# A minibinder for a STAS domain protein

Our target is a STAS domain-containing protein from Endozoicomonas.

Target sequence: MDYSTYQSNDCHVVELHDDFDSGTVNDIKGYFEGLIEDGAGDVLIDMSEMGEIDSSGVGALVFLYKRLRMNSRNLGLLGVNGQADELLTMLRISQAIKQYESIEEYLGKH

Starting binder sequence: MSEEKEFVEREYATLKGILKGVLEYVKRAAKSGSGKSKDFVDLLFEVIDLAEDEIEYLRKQVEKGLISEEKVAKAEALLKALKRLLEKIRSQ

This is the structural model for those sequences.
């Protein structure tokens, strides 16, 4: 899957550029495992340029969130809208994994 | 209510919301007949694992007097019931 990464302050940012589903999630799984194993810094997933998401994509986000939380690291979502917002809201995952409009909003609150 | 107690109550509300979300998702899947996909079941088990982690956290807060044992016990009972239901779905 197509994605790009950068770091801002001590925060890792992952920008998704493709669908985030059963056909693509395995391509980024290794990178997520690496972020978890680094053991430092919060993670932001930028979904503003993402295609569609399904249960596999949401499951990957929940997995990442749980693993980061074990080390007191936050997971935040940027630019959630449309179908992604509906799915996350239906499972009430948005109550655990917080959403932000931008990295600037995230950094101002953290 | 103290800021610490408010935070713990918000974490309890999050747990309760997650459990209701799993229940509602399972109900939709039963109606549509699509609730048996491996991806759907995997997602629900990941969410269940998250809820188990929240219960462990909240039990420590009961020991500190920041939340009632009754609230956590009710949530844990619901989680266990949902987990048994999901295991039954997976085995079919």
């Amino acid at each position: 899957m197509d994605y790009s990464t950068y770091q801002s302050n001590d925060c890792h940012v992952v920008e998704l550029h493709d669908d985030f589903d059963s056909g693509t999630v395995n391509d980024i799984k290794g990178y997520f495992e690496g972020l978890i194993e680094d053991g430092a810094g919060d993670v932001l997933i930028d979904m503003s340029e993402m295609g569609e998401i399904d249960s596999s994509g949401v499951g990957a986000l929940v997995f990442l969130y749980k693993r980061l939380r074990m080390n007191s690291r936050n997971l935040g979502l940027l630019g959630v809208n449309g179908q992604a917002d509906e799915l996350l809201t239906m499972l009430r995952i948005s109550q655990a994994i917080k959403q932000y409009e931008s990295i600037e909003e995230y950094l101002g609150k953290h | 209510m103290s800021e610490e107690k408010e935070f713990v109550e918000r974490e309890y509300a999050t747990l309760k919301g997650i459990l209701k979300g799993v229940l509602e998702y399972v109900k939709r899947a039963a109606k549509s007949g699509s609730g048996k996909s491996k991806d759907f079941v995997d997602l629900l088990f990941e969410v269940i694992d998250l809820a188990e982690d929240e219960i462990e956290y909240l039990r420590k807060q009961v020991e500190k007097g920041l939340i009632s044992e009754e609230k956590v016990a009710k949530a844990e009972a619901l989680l266990k019931a949902l987990k048994r239901l999901l295991e039954k779905i997976r085995s079919q």

Every structure and binding outcome here is computed, and none is measured.

## The nonpolar contacts of the two helices

We begin on the binder's second helix with L43Y. The leucine rests against the target's S55, V58 and L91. Against the target, this substitution makes for a worse binder in the prediction. The variant cannot be placed with confidence, so we have no new contacts to read. A tyrosine ring is longer and stiffer than leucine, and it may simply fit this spot poorly. The starting sequence remains our working design.

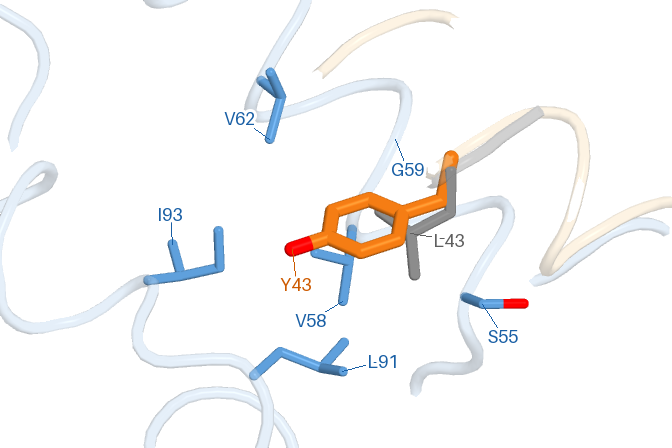
L43Y beside target S55, V58, L91 and I93, with the old side chain gray, the new one orange and target residues blue, as in all the close-ups. The close-ups each come from a single predicted structure, whose polar contacts are dashed; the discussion ignores those that don't recur across predictions.

Round two takes us to the first helix for Y25R, where the tyrosine lies across target M90 and L91. Applied to this binder, the substitution is predicted to be detrimental to binding. Again the position of the binder is uncertain. Those two target side chains are greasy, and a flexible, charged arginine probably covers them less well than an aromatic ring does. We keep the tyrosine.

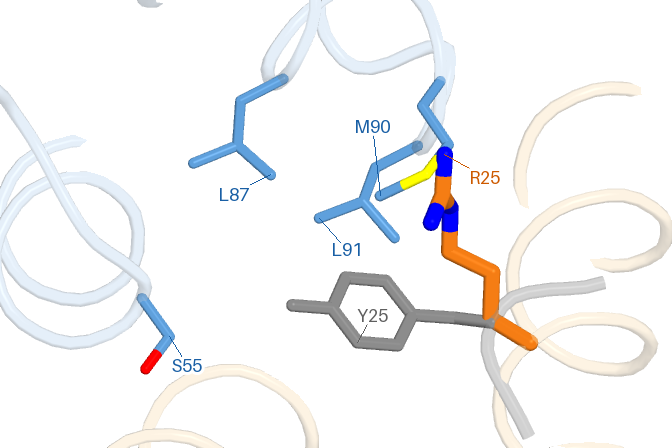
Y25R, laid onto the earlier design's pose, near target L87, M90 and L91.

Round three is V47W, on the second helix, at a valine that has no consistent contact with the target. It seems that this substitution, placed in the working design, is unfavorable to predicted binding. No reliable arrangement of the complex emerges. Perhaps there is too little room for tryptophan, but we have no contacts to confirm that. The valine stays.

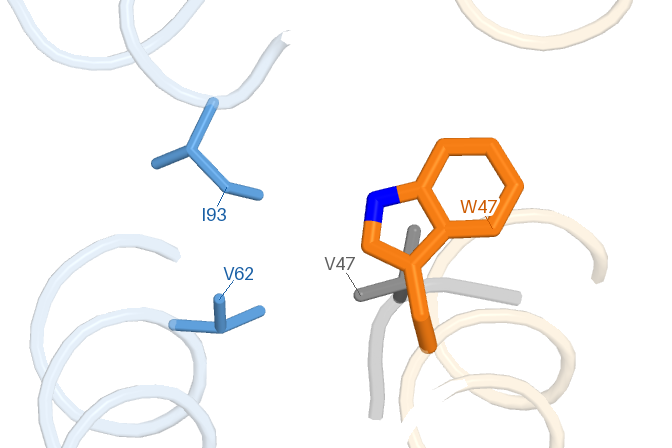
V47W with target V62 and I93.

In round four we examine K20F, F40M and L50N together. K20 only grazes target R92, and F40 only grazes target S55, while L50 sits against the target's V62, Y65 and K66. Predicted binding is diminished by the trio, and the binder has no dependable placement. Putting a polar asparagine into the nonpolar contact at 50 is a plausible cause, though we cannot separate the three substitutions. None is kept.

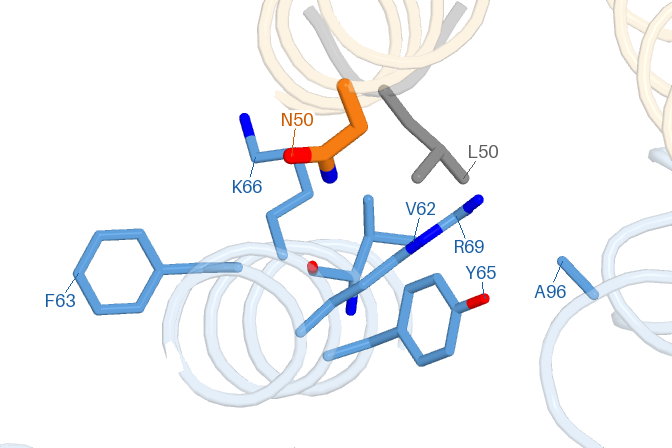
L50N, laid onto the earlier design's pose, among target V62, F63, Y65 and K66.

## The polar edges

Round five is K20E alone. Recall that this lysine, on the first helix, brushes the target's R92. Against the target, the substitution makes for a far better binder in the model. The glutamate forms a salt bridge with R92, and contacts appear elsewhere too: binder Y25 reaches target L87, and binder D39 and D42 hydrogen-bond to target S22 and S56, respectively. The likely explanation is that we have turned a repulsion into an attraction, letting both helices settle. K20E goes into the working design.

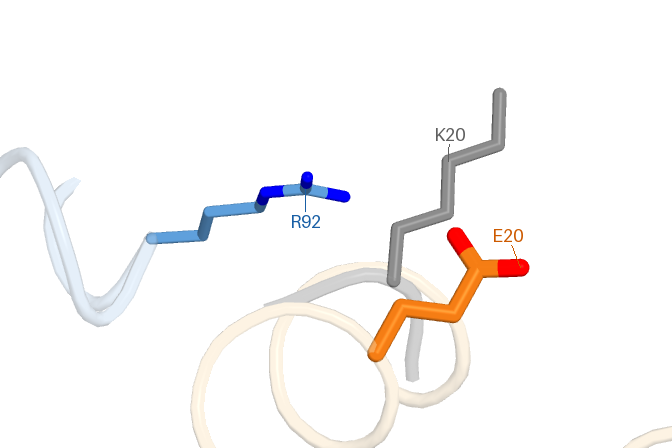
K20E and target R92.

Round six is D39S, on the second helix. The aspartate hydrogen-bonds to target S22 and S56, and it also lies close to a like charge, target D54. Applied to this binder, the substitution is predicted to be strongly detrimental. The serine finds a hydrogen bond to target S55, but gives up both of the old partners, and binder V47 loses a contact it had been making with target V62. Apparently the carboxylate's hydrogen bonds are worth more than relief from the nearby charge. So before you remove a like charge, ask what else that residue is doing. We keep D39.

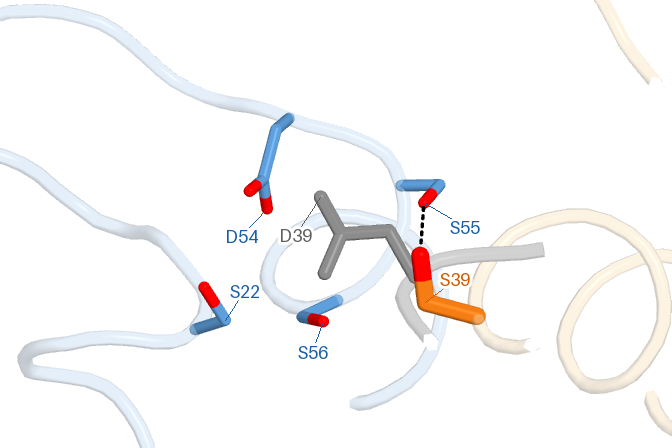
D39S with target S22, D54, S55 and S56.

## The surface around target L91

Round seven brings back L43Y, now in the presence of E20. The leucine still touches the target's S55, V58 and L91. It seems that this substitution, placed in the working design, is highly unfavorable to predicted binding.

This time we can see the contacts. The tyrosine keeps the leucine's partners, adds target I93 and hydrogen-bonds to the backbone of target L91, while the backbone of binder F40 bonds to target S55. But look farther away. Binder E20 loses its salt bridge to R92, Y25 loses L87, and D42 loses its bond to S56, all of which arrived in round five. The ring probably makes room for itself by shifting the binder, so a local gain costs us across the interface. The leucine stays.

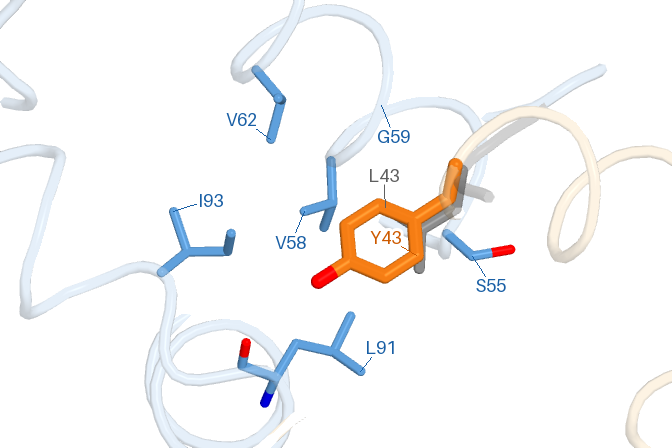
L43Y with target S55, V58, L91 and I93.

In round eight we examine G21A, A30L and F40L. On the first helix, G21 only skims target M90, L91 and R92, and A30 has no regular target partner. On the second, F40 grazes target S55. Predicted binding is enhanced by this set.

A21 now nestles against target L91 and R92, and binder I18 also reaches R92, although binder L43 gives up target L91 and binder V47 eases away from target V62. L30 and L40 remain as peripheral as the residues they replace. Alanine may fill a small gap, and it generally favors a helix more than glycine does, but we cannot credit any one substitution. All three join the working design.

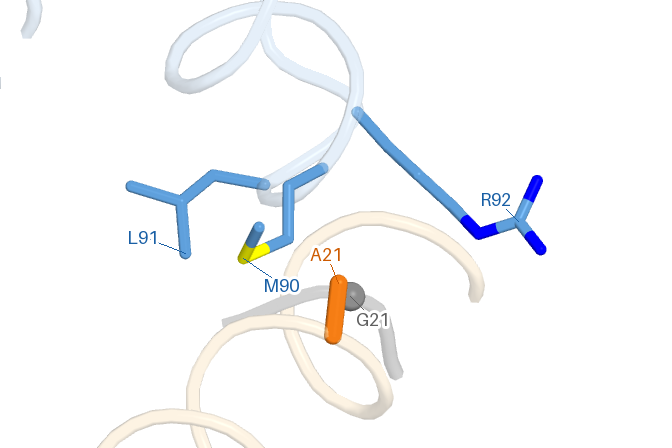
G21A with target M90, L91 and R92.

Round nine is L43M, at a leucine that now touches target S55 and V58. Against the target, this makes for an essentially unchanged binder in the prediction. Methionine meets the same partners. Being nonpolar, flexible and similar in size, it can presumably adapt where tyrosine cannot. With no clear gain, we keep leucine.

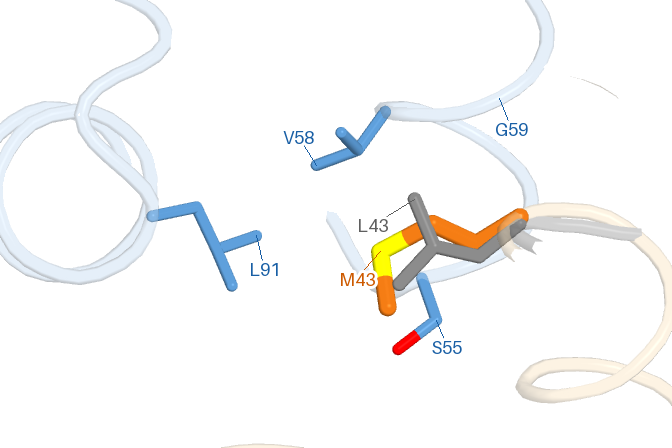
L43M with target S55, V58, G59 and L91.

Round ten combines T14I, L43Y and E46N. T14, on the first helix, lies against target Q95 and A96. L43 touches target S55 and V58, and its helix neighbor E46 stretches over target G59, V62 and F63. Applied to this binder, the combination is predicted to be detrimental.

I14 keeps the same partners, and Y43 adds G59 and L91. N46 hydrogen-bonds to the backbone of G59 and still touches V62, but lets go of F63. Binder D39 moves from target S22 toward D54 and S55, while binder I18 loses R92 and Y25 loses L87. This resembles the rearrangement we saw with tyrosine at 43 alone, though the other substitutions may contribute. We keep none of them.

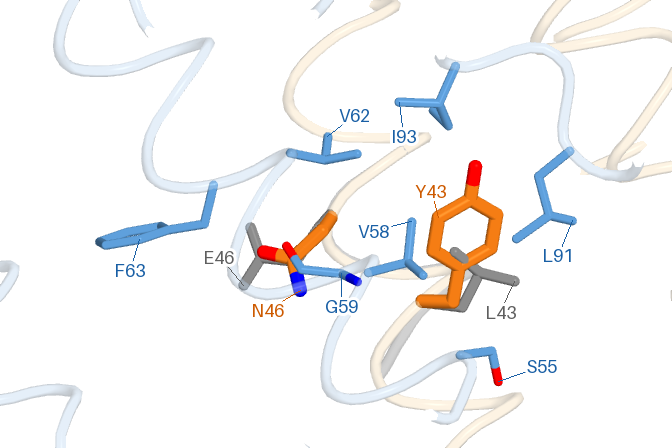
L43Y and E46N with target S55, V58, G59, V62, F63 and L91.

Round eleven is T14V, A21R and L43S. The old residues touch, in that order, target Q95 and A96, target L91 and R92, and target S55 and V58. It seems that this set, placed in the working design, is very unfavorable to predicted binding. The model offers no trustworthy complex. Serine may leave a hole where leucine was, and arginine brings a positive charge toward R92, but this round cannot tell us which matters. The working design is unchanged.

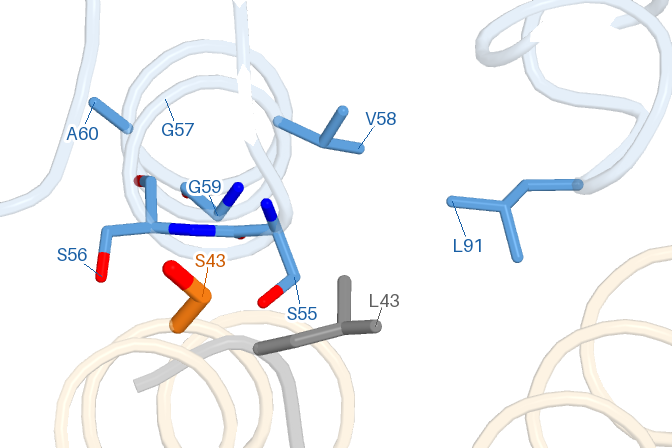
L43S, laid onto the earlier design's pose, near target S55, V58, G59 and L91.

In round twelve we examine G17Q, A21V and D53W. G17 has only a glancing contact with target R92, and A21 sits against target L91 and R92. D53, on the second helix, leans on target K66 and forms a salt bridge with it. Predicted binding is diminished by these substitutions.

Q17 hydrogen-bonds to target Q95, and V21 keeps alanine's partners. W53 spreads over target K66, R69 and M70, but it cannot form the salt bridge. That positive patch may prefer an acid to a large ring, though the effects are tangled together. We set all three aside.

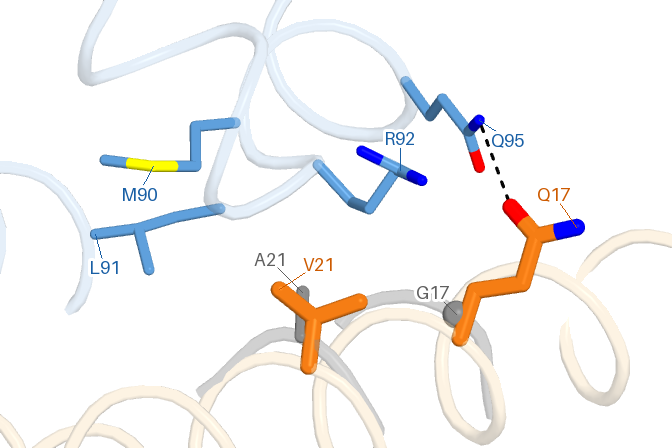
A21V and G17Q with target M90, L91, R92 and Q95.

## Along the first helix and across to position 50

Round thirteen is A13E, at an alanine that just brushes target Q95. Applied to this binder, the substitution is predicted to be neutral. The glutamate also only brushes Q95, so the position probably lies too far out for a charge to matter much. We keep alanine.

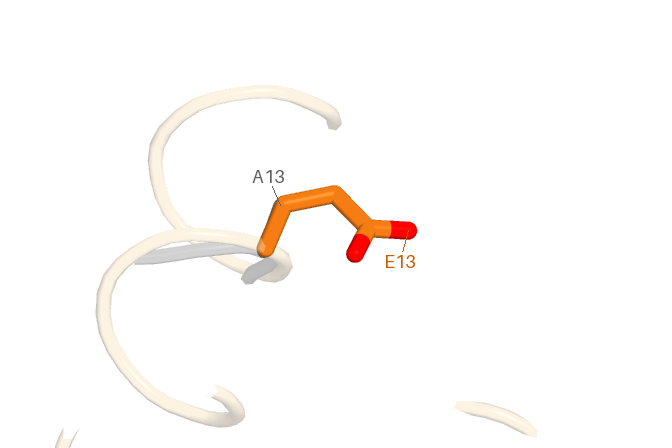
A13E, with no target residue close enough to be drawn.

Round fourteen combines V22L, Y25S and L50E. V22 makes slight contact with target L91. Y25 covers target L87, M90 and L91, and L50 rests against target V62, Y65 and K66. It seems that this combination, placed in the working design, is strongly unfavorable to predicted binding. Where the binder sits becomes unclear. We have replaced a nonpolar contact on each helix with a polar residue, a likely cause, although no single substitution is isolated. None goes forward.

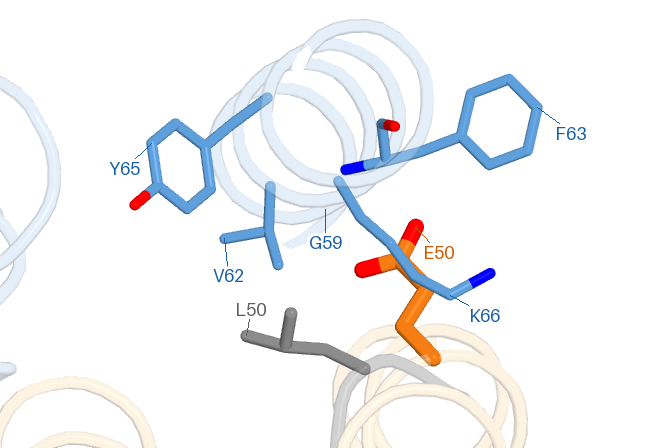
L50E with target V62, F63, Y65 and K66.

In round fifteen we examine A21I, V47W and L50I. A21 touches target L91 and R92, V47 lightly meets target V62, and L50 lies against target V62, Y65 and K66. Predicted binding is greatly diminished, and again the complex is unresolved. Every new residue is nonpolar, so shape may be the trouble. Isoleucine branches close to the backbone, and V47W has already fared poorly alone in the starting design. We leave the working design as it is.

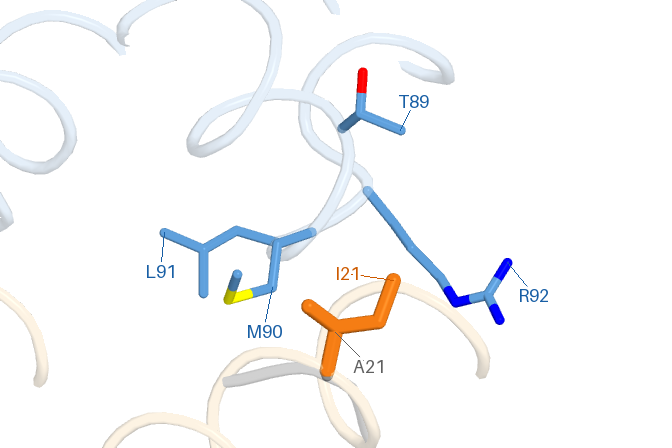
A21I, laid onto the earlier design's pose, near target M90, L91 and R92.

Round sixteen takes A21R by itself, replacing the alanine against target L91 and R92. Against the target, this makes for a roughly unchanged binder in the model. The arginine touches M90, L91 and R92 and hydrogen-bonds to the backbone of M90, while bringing its charge near R92. Those effects may cancel. Evidently this position can hold a long, flexible side chain, but we stay with alanine.

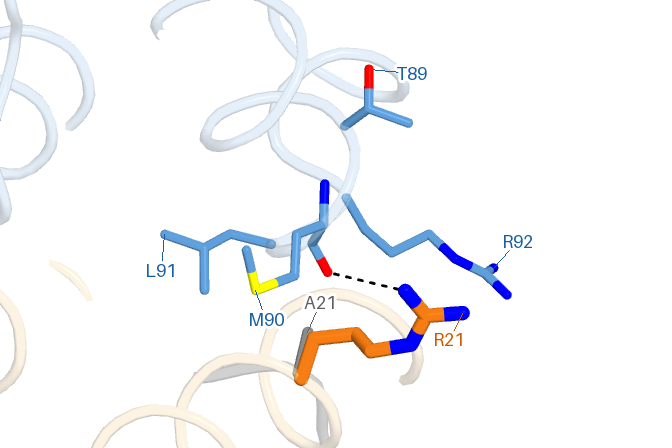
A21R with target T89, M90, L91 and R92.

Round seventeen is T14V alone, at the threonine beside target Q95 and A96. Applied to this binder, it is predicted to be neutral. Valine keeps both contacts, and binder R10 comes near a like charge, target K98. The similar shape probably suffices without the hydroxyl, and we keep threonine. Now think back to round eleven. With T14V and A21R each tolerated alone, suspicion falls on L43S, though a combined effect remains possible.

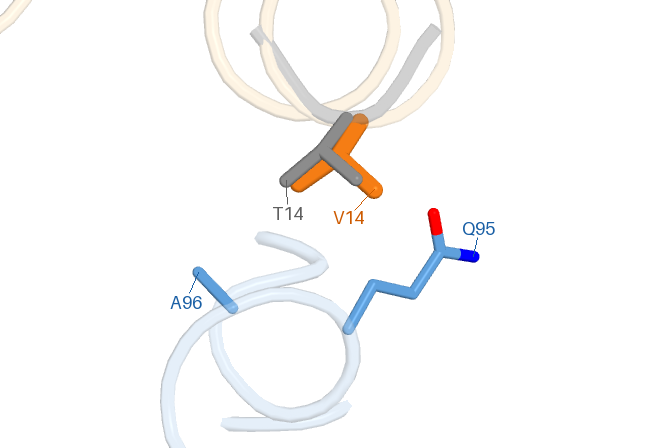
T14V with target Q95 and A96.

## The whole interface

The best design is the one from round eight, carrying K20E, G21A, A30L and F40L. It is predicted to bind far better than the start, with a confidently modelled interface.

Final binder sequence: MSEEKEFVEREYATLKGILEAVLEYVKRALKSGSGKSKDLVDLLFEVIDLAEDEIEYLRKQVEKGLISEEKVAKAEALLKALKRLLEKIRSQ

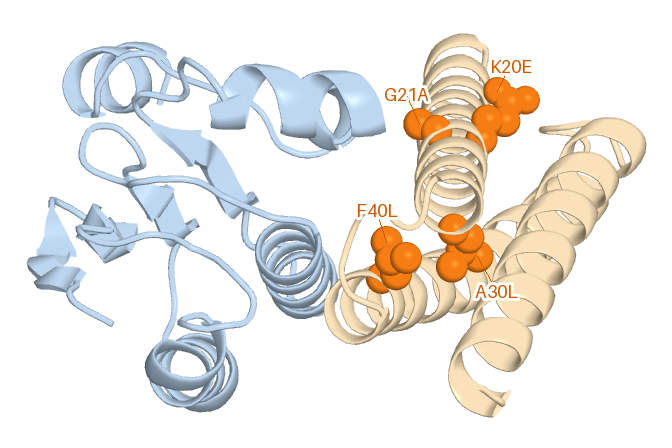
The final complex, with the target pale blue, the binder pale orange and the side chains that differ from the start as orange spheres.

So what does this target want? On the binder's first helix, the predictions favor an acid over lysine at 20, near target R92. That is our clearest single gain, although the salt bridge itself is not among the final design's steady contacts. They also favor tyrosine at 25, over target L87, M90 and L91. Binder I18 and A21 complete the contact with R92, and arginine is tolerated at 21, as valine is at 14.

On the second helix, the predictions favor leucine or methionine at 43 and aspartate at 39, bonded to target S22 and S56. Leucine at 50 also looks worth keeping, though we only change it alongside other positions. Around these, binder D42 bonds to target S56, and binder E46 covers target G59, V62 and F63. Acids meet the target's positive patch, with binder D49 and D53 pairing with K66, and binder E11 and E54 with R69.

The predictions argue against bulky rings at 43 and 47, arginine at 25 and serine at 39, and more tentatively against polar residues at 43 and 50. Above all, they favor substitutions that keep both helices seated, because a side chain can gain contacts of its own while the rest of the binder loses its hold.